Mutating a nanobody against the anti-sigma F factor antagonist

Target, the anti-sigma F factor antagonist: MQIDFEMTDEILIASLNGELDHHTGAVIREEIDKTIDAFHSRHLIFNFEKVSFMDSSGIGVIMGRYNKITQLGGKLLITGCNEYIDRILDMSGIYTIAVRMTTLEEAIEKMKTETSEEEVEGSDR

Starting nanobody, numbered sequentially rather than by an antibody scheme: EVQLVESGGGLVQAGESLRLSCAASGSISSDYDAGWYRQPPGKQREGVAAIGSDGETYYAESVKGRFAISKANAKNTVYLQMNSLRPEDTAVYYCKVWQDRGSYWGQGTQVTVSS

The two are predicted to dock like this:
């Protein structure tokens, strides 16, 4: 399992490559949480385009990151799932808490619109 | 109030190194987190490296092993050592500091890497 991070202002994009299971879940949790803290990310996008397999441990990873992001006042988006993983996430109820997006580009654009709306009230300079 | 001034940018050839500095002034304490961001031409600003108040460092995948962030708390200065520079590292580089409930940006310094 490999994670590539991309950071924009307040948005962390975690692109996962491989299998999200009991063996990989703990490292993935730790790396995502540390990166959120280091860049003070408020929103998280999971990019599952290259995720080939996921078991119930993957649900826990997603739920834990949802709880963390919600405490920071942000949103969790999920994109790029193949049909198998999409069904697992749907049946487990993940799409009741995370926003399903078809592509990473759409997810980024959605978060830019919402972040820009909030920035009118805050300082970024 | 915190003010940040970046320096050390310039024009270099691929494979060369640059060291960026970010001097913080004003009501800055040793308890800040800091980061470097860059904005390539025609693209959005992206995170490059961060260092926590505890000194732990984090990097974007594209710069791991080439860039190193550090800070000198006695000087309230954050550094970015950029080695093995590539043309795709060309960007305006910004320093960012998080302190208390606020964050602060510098004005940026241009780094241009020619092939």
């Amino acid at each position: 399992m490999q994670i590539d991070f991309e950071m924009t202002d307040e948005i962390l994009i975690a692109s996962l490559n491989g299998e999200l299971d009991h063996h990989t879940g703990a490292v993935i949790r730790e790396e995502i949480d540390k990166t959120i803290d280091a860049f003070h990310s408020r929103h998280l996008i999971f990019n599952f385009e290259k995720v080939s397999f996921m078991d119930s441990s993957g649900i826990g990873v997603i739920m834990g990151r949802y709880n963390k992001i919600t405490q920071l006042g942000g949103k969790l988006l999920i994109t790029g799932c193949n049909e198998y993983i999409d069904r697992i996430l749907d049946m487990s109820g993940i799409y009741t808490i995370a926003v399903r997006m078809t592509t990473l580009e759409e997810a980024i654009e959605k978060m830019k619109t919402e972040t820009s709306e909030e920035e009118v009230e805050g300082s970024d300079r | 109030e915190v003010q940040l001034v970046e320096s050390g940018g310039g024009l270099v050839q691929a494979g060369e190194s640059l060291r960026l500095s970010c001097a913080a002034s004003g009501s800055i304490s040793s308890d800040y987190d800091a980061g470097w961001y860059r904005q390539p031409p025609g693209k959005q600003r992206e995170g490059v490296a961060a260092i926590g108040s505890d000194g732990e460092t984090y990097y974007a995948e594209s710069v791991k092993g080439r860039f190193a962030i550090s800070k000198a708390n006695a000087k309230n200065t954050v550094y970015l050592q950029m080695n093995s520079l590539r043309p795709e590292d060309t960007a305006v580089y910004y320093c960012k500091v998080w302190q208390d409930r606020g964050s602060y940006w510098g004005q940026g310094t241009q780094v241009t890497v020619s092939s």

All structures and effects described here were predicted by a model, and none was tested in an experiment.

1. The first round tried Y104->F in the binder's CDR3, and predicted binding was essentially unchanged. The mutation removed a hydroxyl group and kept the aromatic ring. Neither side chain held a consistent contact with the target, and the starting nanobody remained the best design so far.

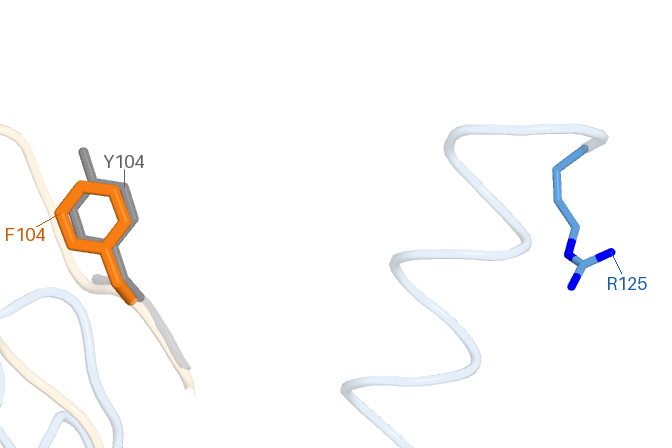
Y104->F with target R125, showing the old side chain in gray, the new one in orange and the target residue in blue. Here and below, any dashes link polar atoms that lie close in one sampled model; the text counts only contacts that most of the models share.

2. D33->V, in CDR1, made predicted binding much weaker. Binder D33 had rested against target H40 and formed a hydrogen bond with it, whereas the valine variant could not be placed reliably on the target. A valine side chain cannot form hydrogen bonds, so the loss of a polar partner for H40 was a likely cause. D33 was retained.

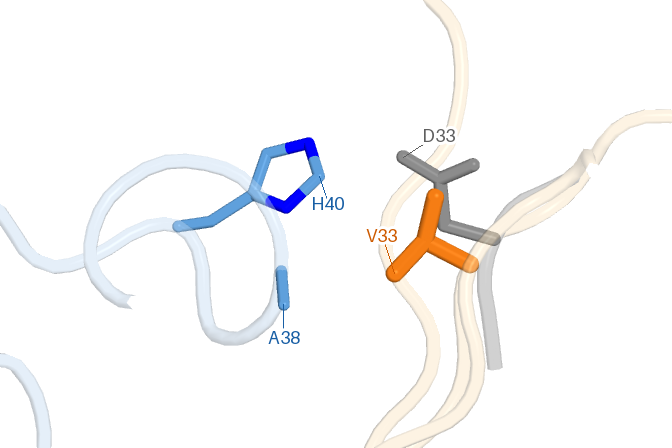
D33->V with target A38 and H40.

3. With D100->G in CDR3, predicted binding was stronger. Neither aspartate nor glycine engaged the target consistently, so the contacts did not explain the gain. Removing a negative charge or allowing the loop more backbone freedom may have helped. This variant became the best design so far.

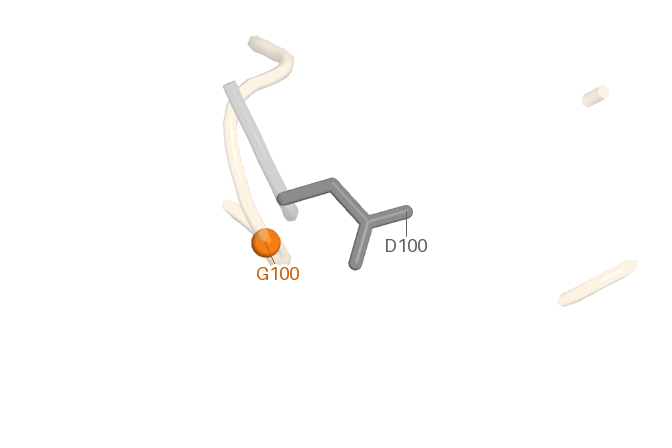
D100->G, with no target residue near enough to draw.

4. This round combined A50->V and E56->W in CDR2, and the predicted effect was strongly negative. V50 lay against target A38 and F39, as alanine had. Binder E56 had formed a salt bridge with target K34, which the tryptophan only grazed. Elsewhere, binder Y58 gained contact with target F39, while binder E61 lost its contact with target D4 and its backbone hydrogen bond to target F5. The broken salt bridge was a plausible cause, though the round did not separate the two mutations. Both were dropped.

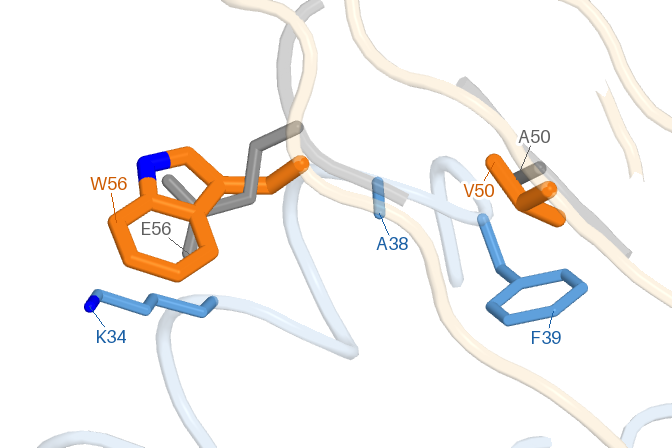
A50->V and E56->W with target K34, A38 and F39.

5. E56->Y was tried alone, and predicted binding was much weaker. Like tryptophan, tyrosine only brushed target K34, and binder E61 again lost its contacts with target D4 and F5. This suggested that a neutral aromatic ring was a poor substitute for a carboxylate beside the positively charged lysine. The mutation was discarded.

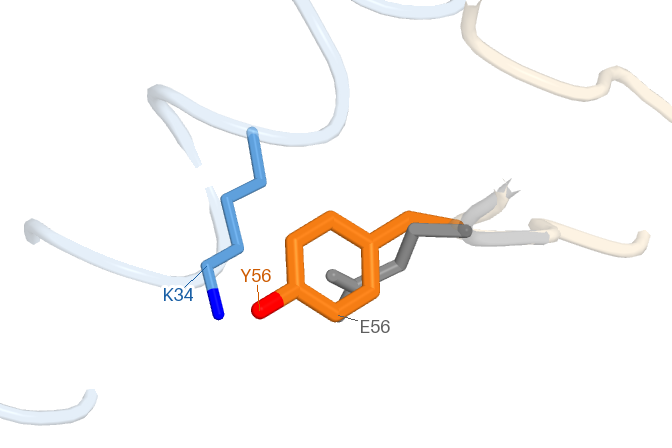
E56->Y with target K34.

6. Pairing Y59->F in CDR2 with W98->L in CDR3 had a large negative predicted effect. Binder Y59 had made only a glancing contact with target F5, while W98 had lain against target F39 and H40. The variant had no dependable modelled binding position. Losing the broad indole ring seemed the likelier cause, but neither mutation was isolated, and neither was kept.

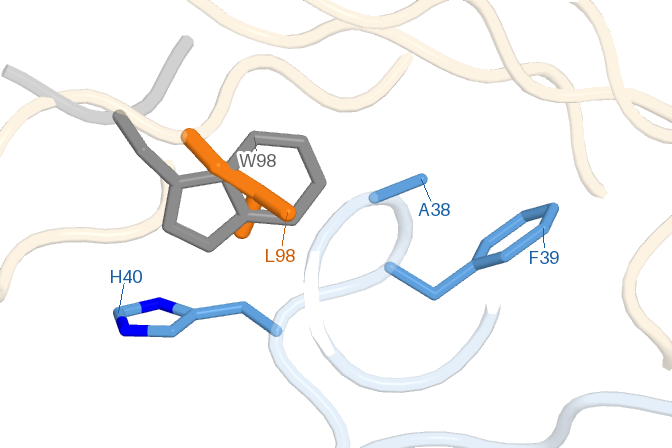
W98->L with target A38, F39 and H40.

7. After G102->S in CDR3, predicted binding was weaker. Neither residue made a lasting contact with the target, leaving no direct explanation at the interface. Glycine allows backbone angles that are less favorable for serine, so the loop's shape may have been affected. G102 stayed.

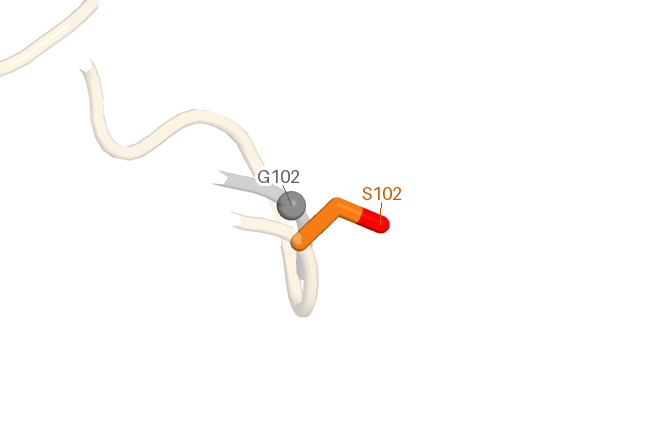
G102->S, with no target residue close enough to show.

8. E56->P in CDR2 gave much weaker predicted binding. The salt bridge to target K34 disappeared, and proline made no regular contact in its place. Binder Q44 also stopped packing against target K112, and binder E61 lost its contacts with target D4 and F5. Proline may have strained the backbone, but the feature it shared with tryptophan and tyrosine was the missing negative charge. E56 was retained.

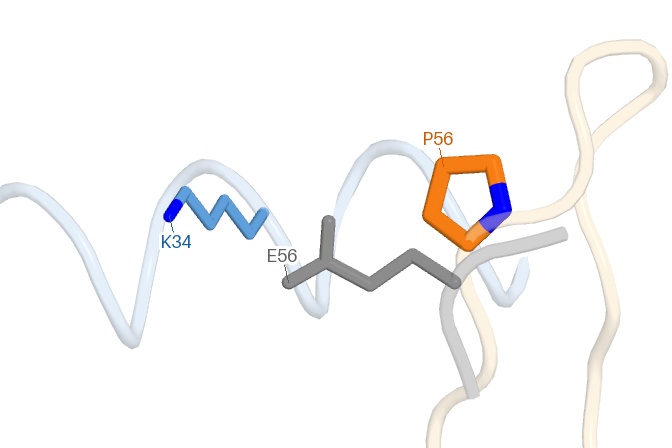
E56->P with target K34.

9. The predicted effect of W98->V alone, in CDR3, was strongly negative. Valine still touched target H40 but no longer reached target F39. A new hydrogen bond from binder framework residue Y37 to the backbone of F39 did not make up the difference. Position 98 appeared to need a side chain broad enough to cover both target rings, and tryptophan stayed.

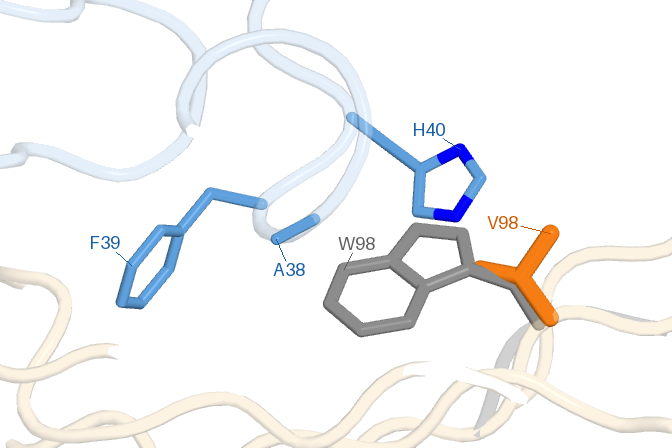
W98->V with target A38, F39 and H40.

10. A50->Y in CDR2 and W98->A in CDR3 together made predicted binding much weaker. The modelled complex was too uncertain to assign new contacts. Tyrosine may have crowded the space beside target A38 and F39, while alanine removed the ring that had covered target F39 and H40. Either could have accounted for the result, and both were rejected.

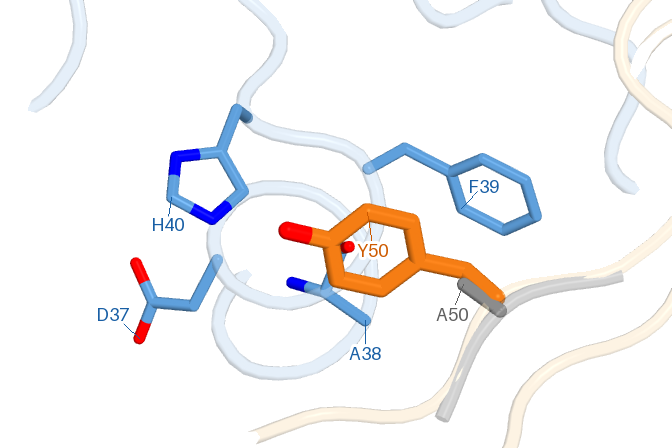
A50->Y, with the variant laid onto the earlier design's pose, beside target D37, A38, F39 and H40.

11. For Y58->E in CDR2 with W98->R in CDR3, the predicted effect was strongly negative. Binder Y58 had leaned on target K34 and A38, and W98 on target F39 and H40. With both replaced, no trustworthy arrangement of the complex emerged. Charged groups are costly to bury and probably suited the nonpolar A38 and F39 poorly, although each mutation's share was unknown. The best design so far did not change.

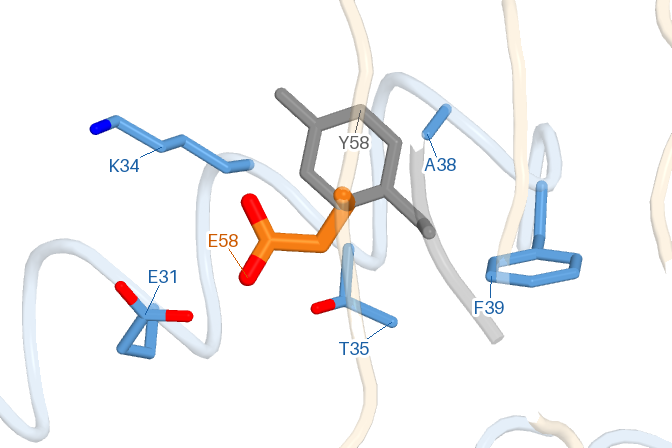
Y58->E with target E31, K34, T35, A38 and F39.

12. Y58->H and Y59->L, neighbors in CDR2, left predicted binding about the same. H58 gave up tyrosine's contact with target K34, kept A38, added T35 and F39, and formed a hydrogen bond to T35. L59 lost the faint contact with target F5. Binder E61 lost its backbone hydrogen bond to F5 and its contact with target D4, which also separated two negative charges. Gains and losses may have cancelled, and the pair was not carried forward.

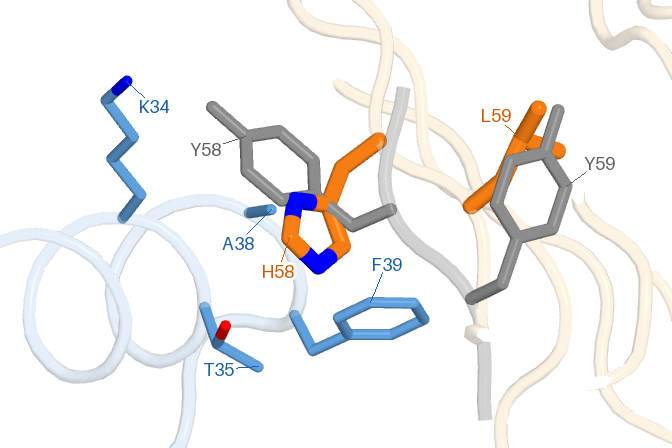
Y58->H and Y59->L with target K34, T35, A38 and F39.

13. This round paired D33->T in CDR1 with A50->P in CDR2, and predicted binding was much weaker. The original residues had contacted target H40 and target A38 and F39, respectively, but the variant found no reliable position. Threonine, like valine earlier, lacked the carboxylate that seemed to suit H40, and proline could have distorted the backbone at position 50. The two effects could not be separated, and both mutations were dropped.

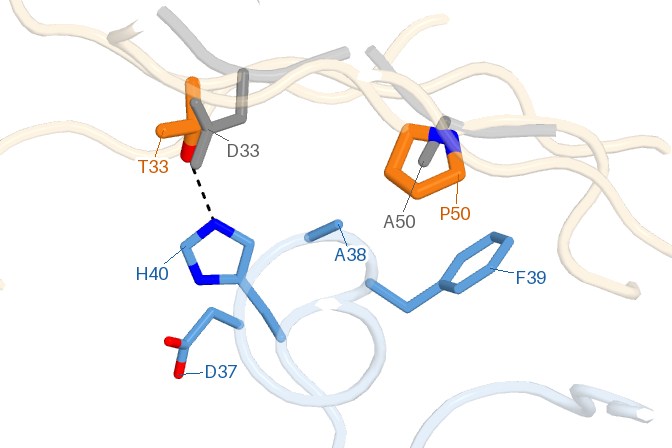
A50->P and D33->T with target D37, A38, F39 and H40.

14. G52->Q and Y58->R, both in CDR2, had a positive predicted effect. Q52 reached target A38, where glycine had made no consistent contact. R58 lay along target K34, T35 and A38, with a hydrogen bond to T35 and a salt bridge to target E31. Wider coverage of this helix probably helped, though neither mutation could be credited alone. Binder E61 lost its packing against target D4 and its bond to F5 here too, suggesting that those contacts were dispensable. Both mutations joined G100 in the best design so far.

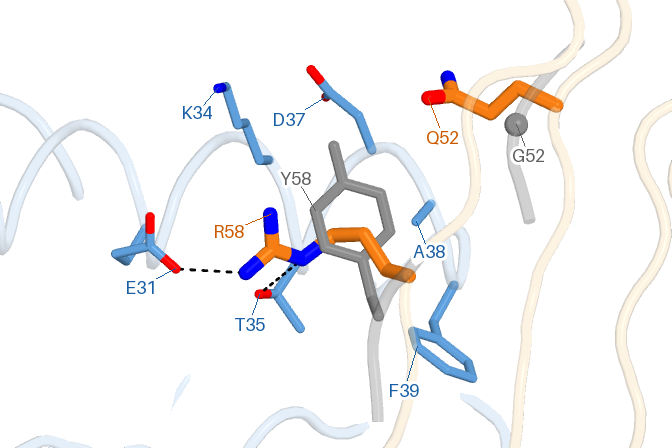
Y58->R and G52->Q with target E31, K34, T35, D37, A38 and F39.

15. With R58->L in CDR2 and K96->R in CDR3, predicted binding was stronger. L58 gave up the salt bridge to target E31 and the hydrogen bond to T35, but still covered target K34, T35 and A38 and added F39. Binder K96, paired with target D9 in the starting design, had no persistent contact by this stage. R96 formed a hydrogen bond to the backbone of D9 and a salt bridge with target E10, and binder framework residue R45 gained a salt bridge with D9. Nonpolar packing on the helix and charge pairing on the acidic loop may both have contributed. The pair was carried forward.

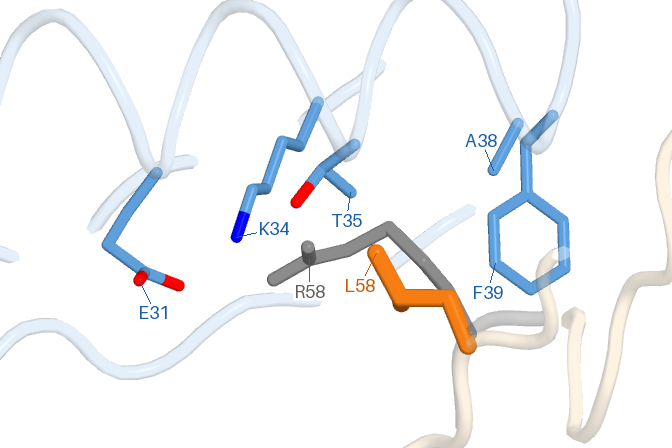
R58->L with target E31, K34, T35, A38 and F39.

16. R96->F in CDR3 had a large negative predicted effect. Arginine had bonded to target D9 and E10, and the phenylalanine variant could not be positioned with any certainty. An uncharged ring offers neither a salt bridge nor a hydrogen bond donor, which likely made it a poor match for this acidic loop. R96 was retained.

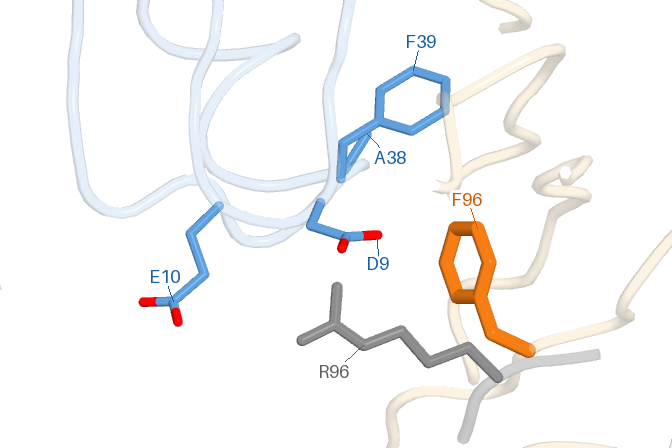
R96->F with target D9, E10, A38 and F39.

17. A50->I and L58->A, both in CDR2, made predicted binding much weaker. I50 touched target A38 and F39, as alanine had. A58 kept only target F39, losing K34, T35 and A38. Binder R96 also lost its salt bridge with target E10, and binder W98 lost contact with F39. Reduced coverage of the helix, crowding by isoleucine, or both may have been responsible. Neither mutation was kept.

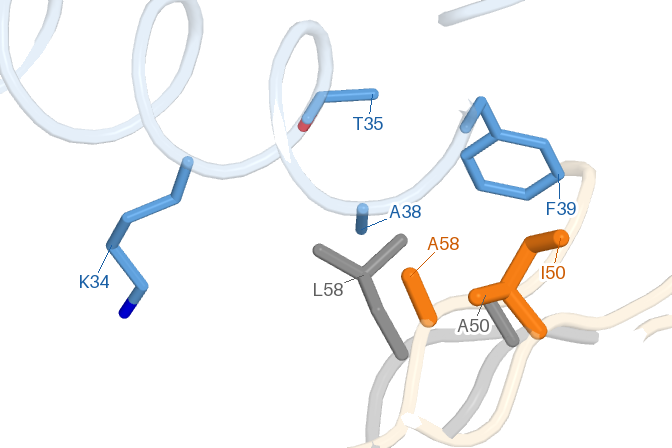
L58->A and A50->I with target K34, T35, A38 and F39.

The best design overall came from round 15 and carried G52->Q, Y58->L, K96->R and D100->G. Its predicted binding was much stronger than that of the starting nanobody, and its interface was modelled with confidence.

Final sequence: EVQLVESGGGLVQAGESLRLSCAASGSISSDYDAGWYRQPPGKQREGVAAIQSDGETLYAESVKGRFAISKANAKNTVYLQMNSLRPEDTAVYYCRVWQGRGSYWGQGTQVTVSS

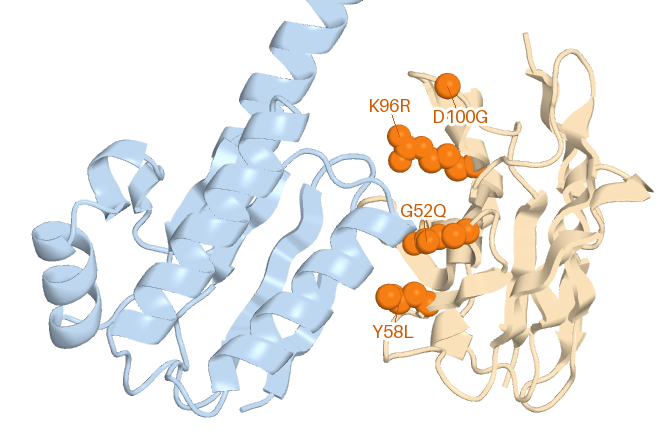
The whole final complex, with the target in pale blue, the binder in pale orange and side chains that differ from the start as orange spheres.

The predictions favored a binder that covered the target helix from K34 to F39 and supplied polar partners to the nearby loops. Target A38 and F39 formed the nonpolar center, met by binder Y37, A50, Q52, L58 and W98. Position 98 appeared to need a large aromatic ring spanning target F39 and H40. Position 58 accepted several side chains long enough to lie along the helix, with leucine in the best combination. Alanine remained the safest choice at position 50, although its replacements were only tried alongside other mutations.

Around that center, the predictions favored aspartate at binder position 33 for target H40, and arginine at 96 for target D9 and E10. They also favored glutamate at 56, although its early salt bridge to target K34 was not among the final contacts. The framework took part as well: binder G47 formed a backbone hydrogen bond with target M7, Q44 met target T8, and R45 and W105 met target D9. Away from the interface, glycine was preferred at binder positions 100 and 102, for reasons the contacts did not reveal. The changes to avoid, on these predictions, were removing the carboxylates at 33 or 56, shrinking W98, and placing a nonpolar ring at 96 against the acidic loop.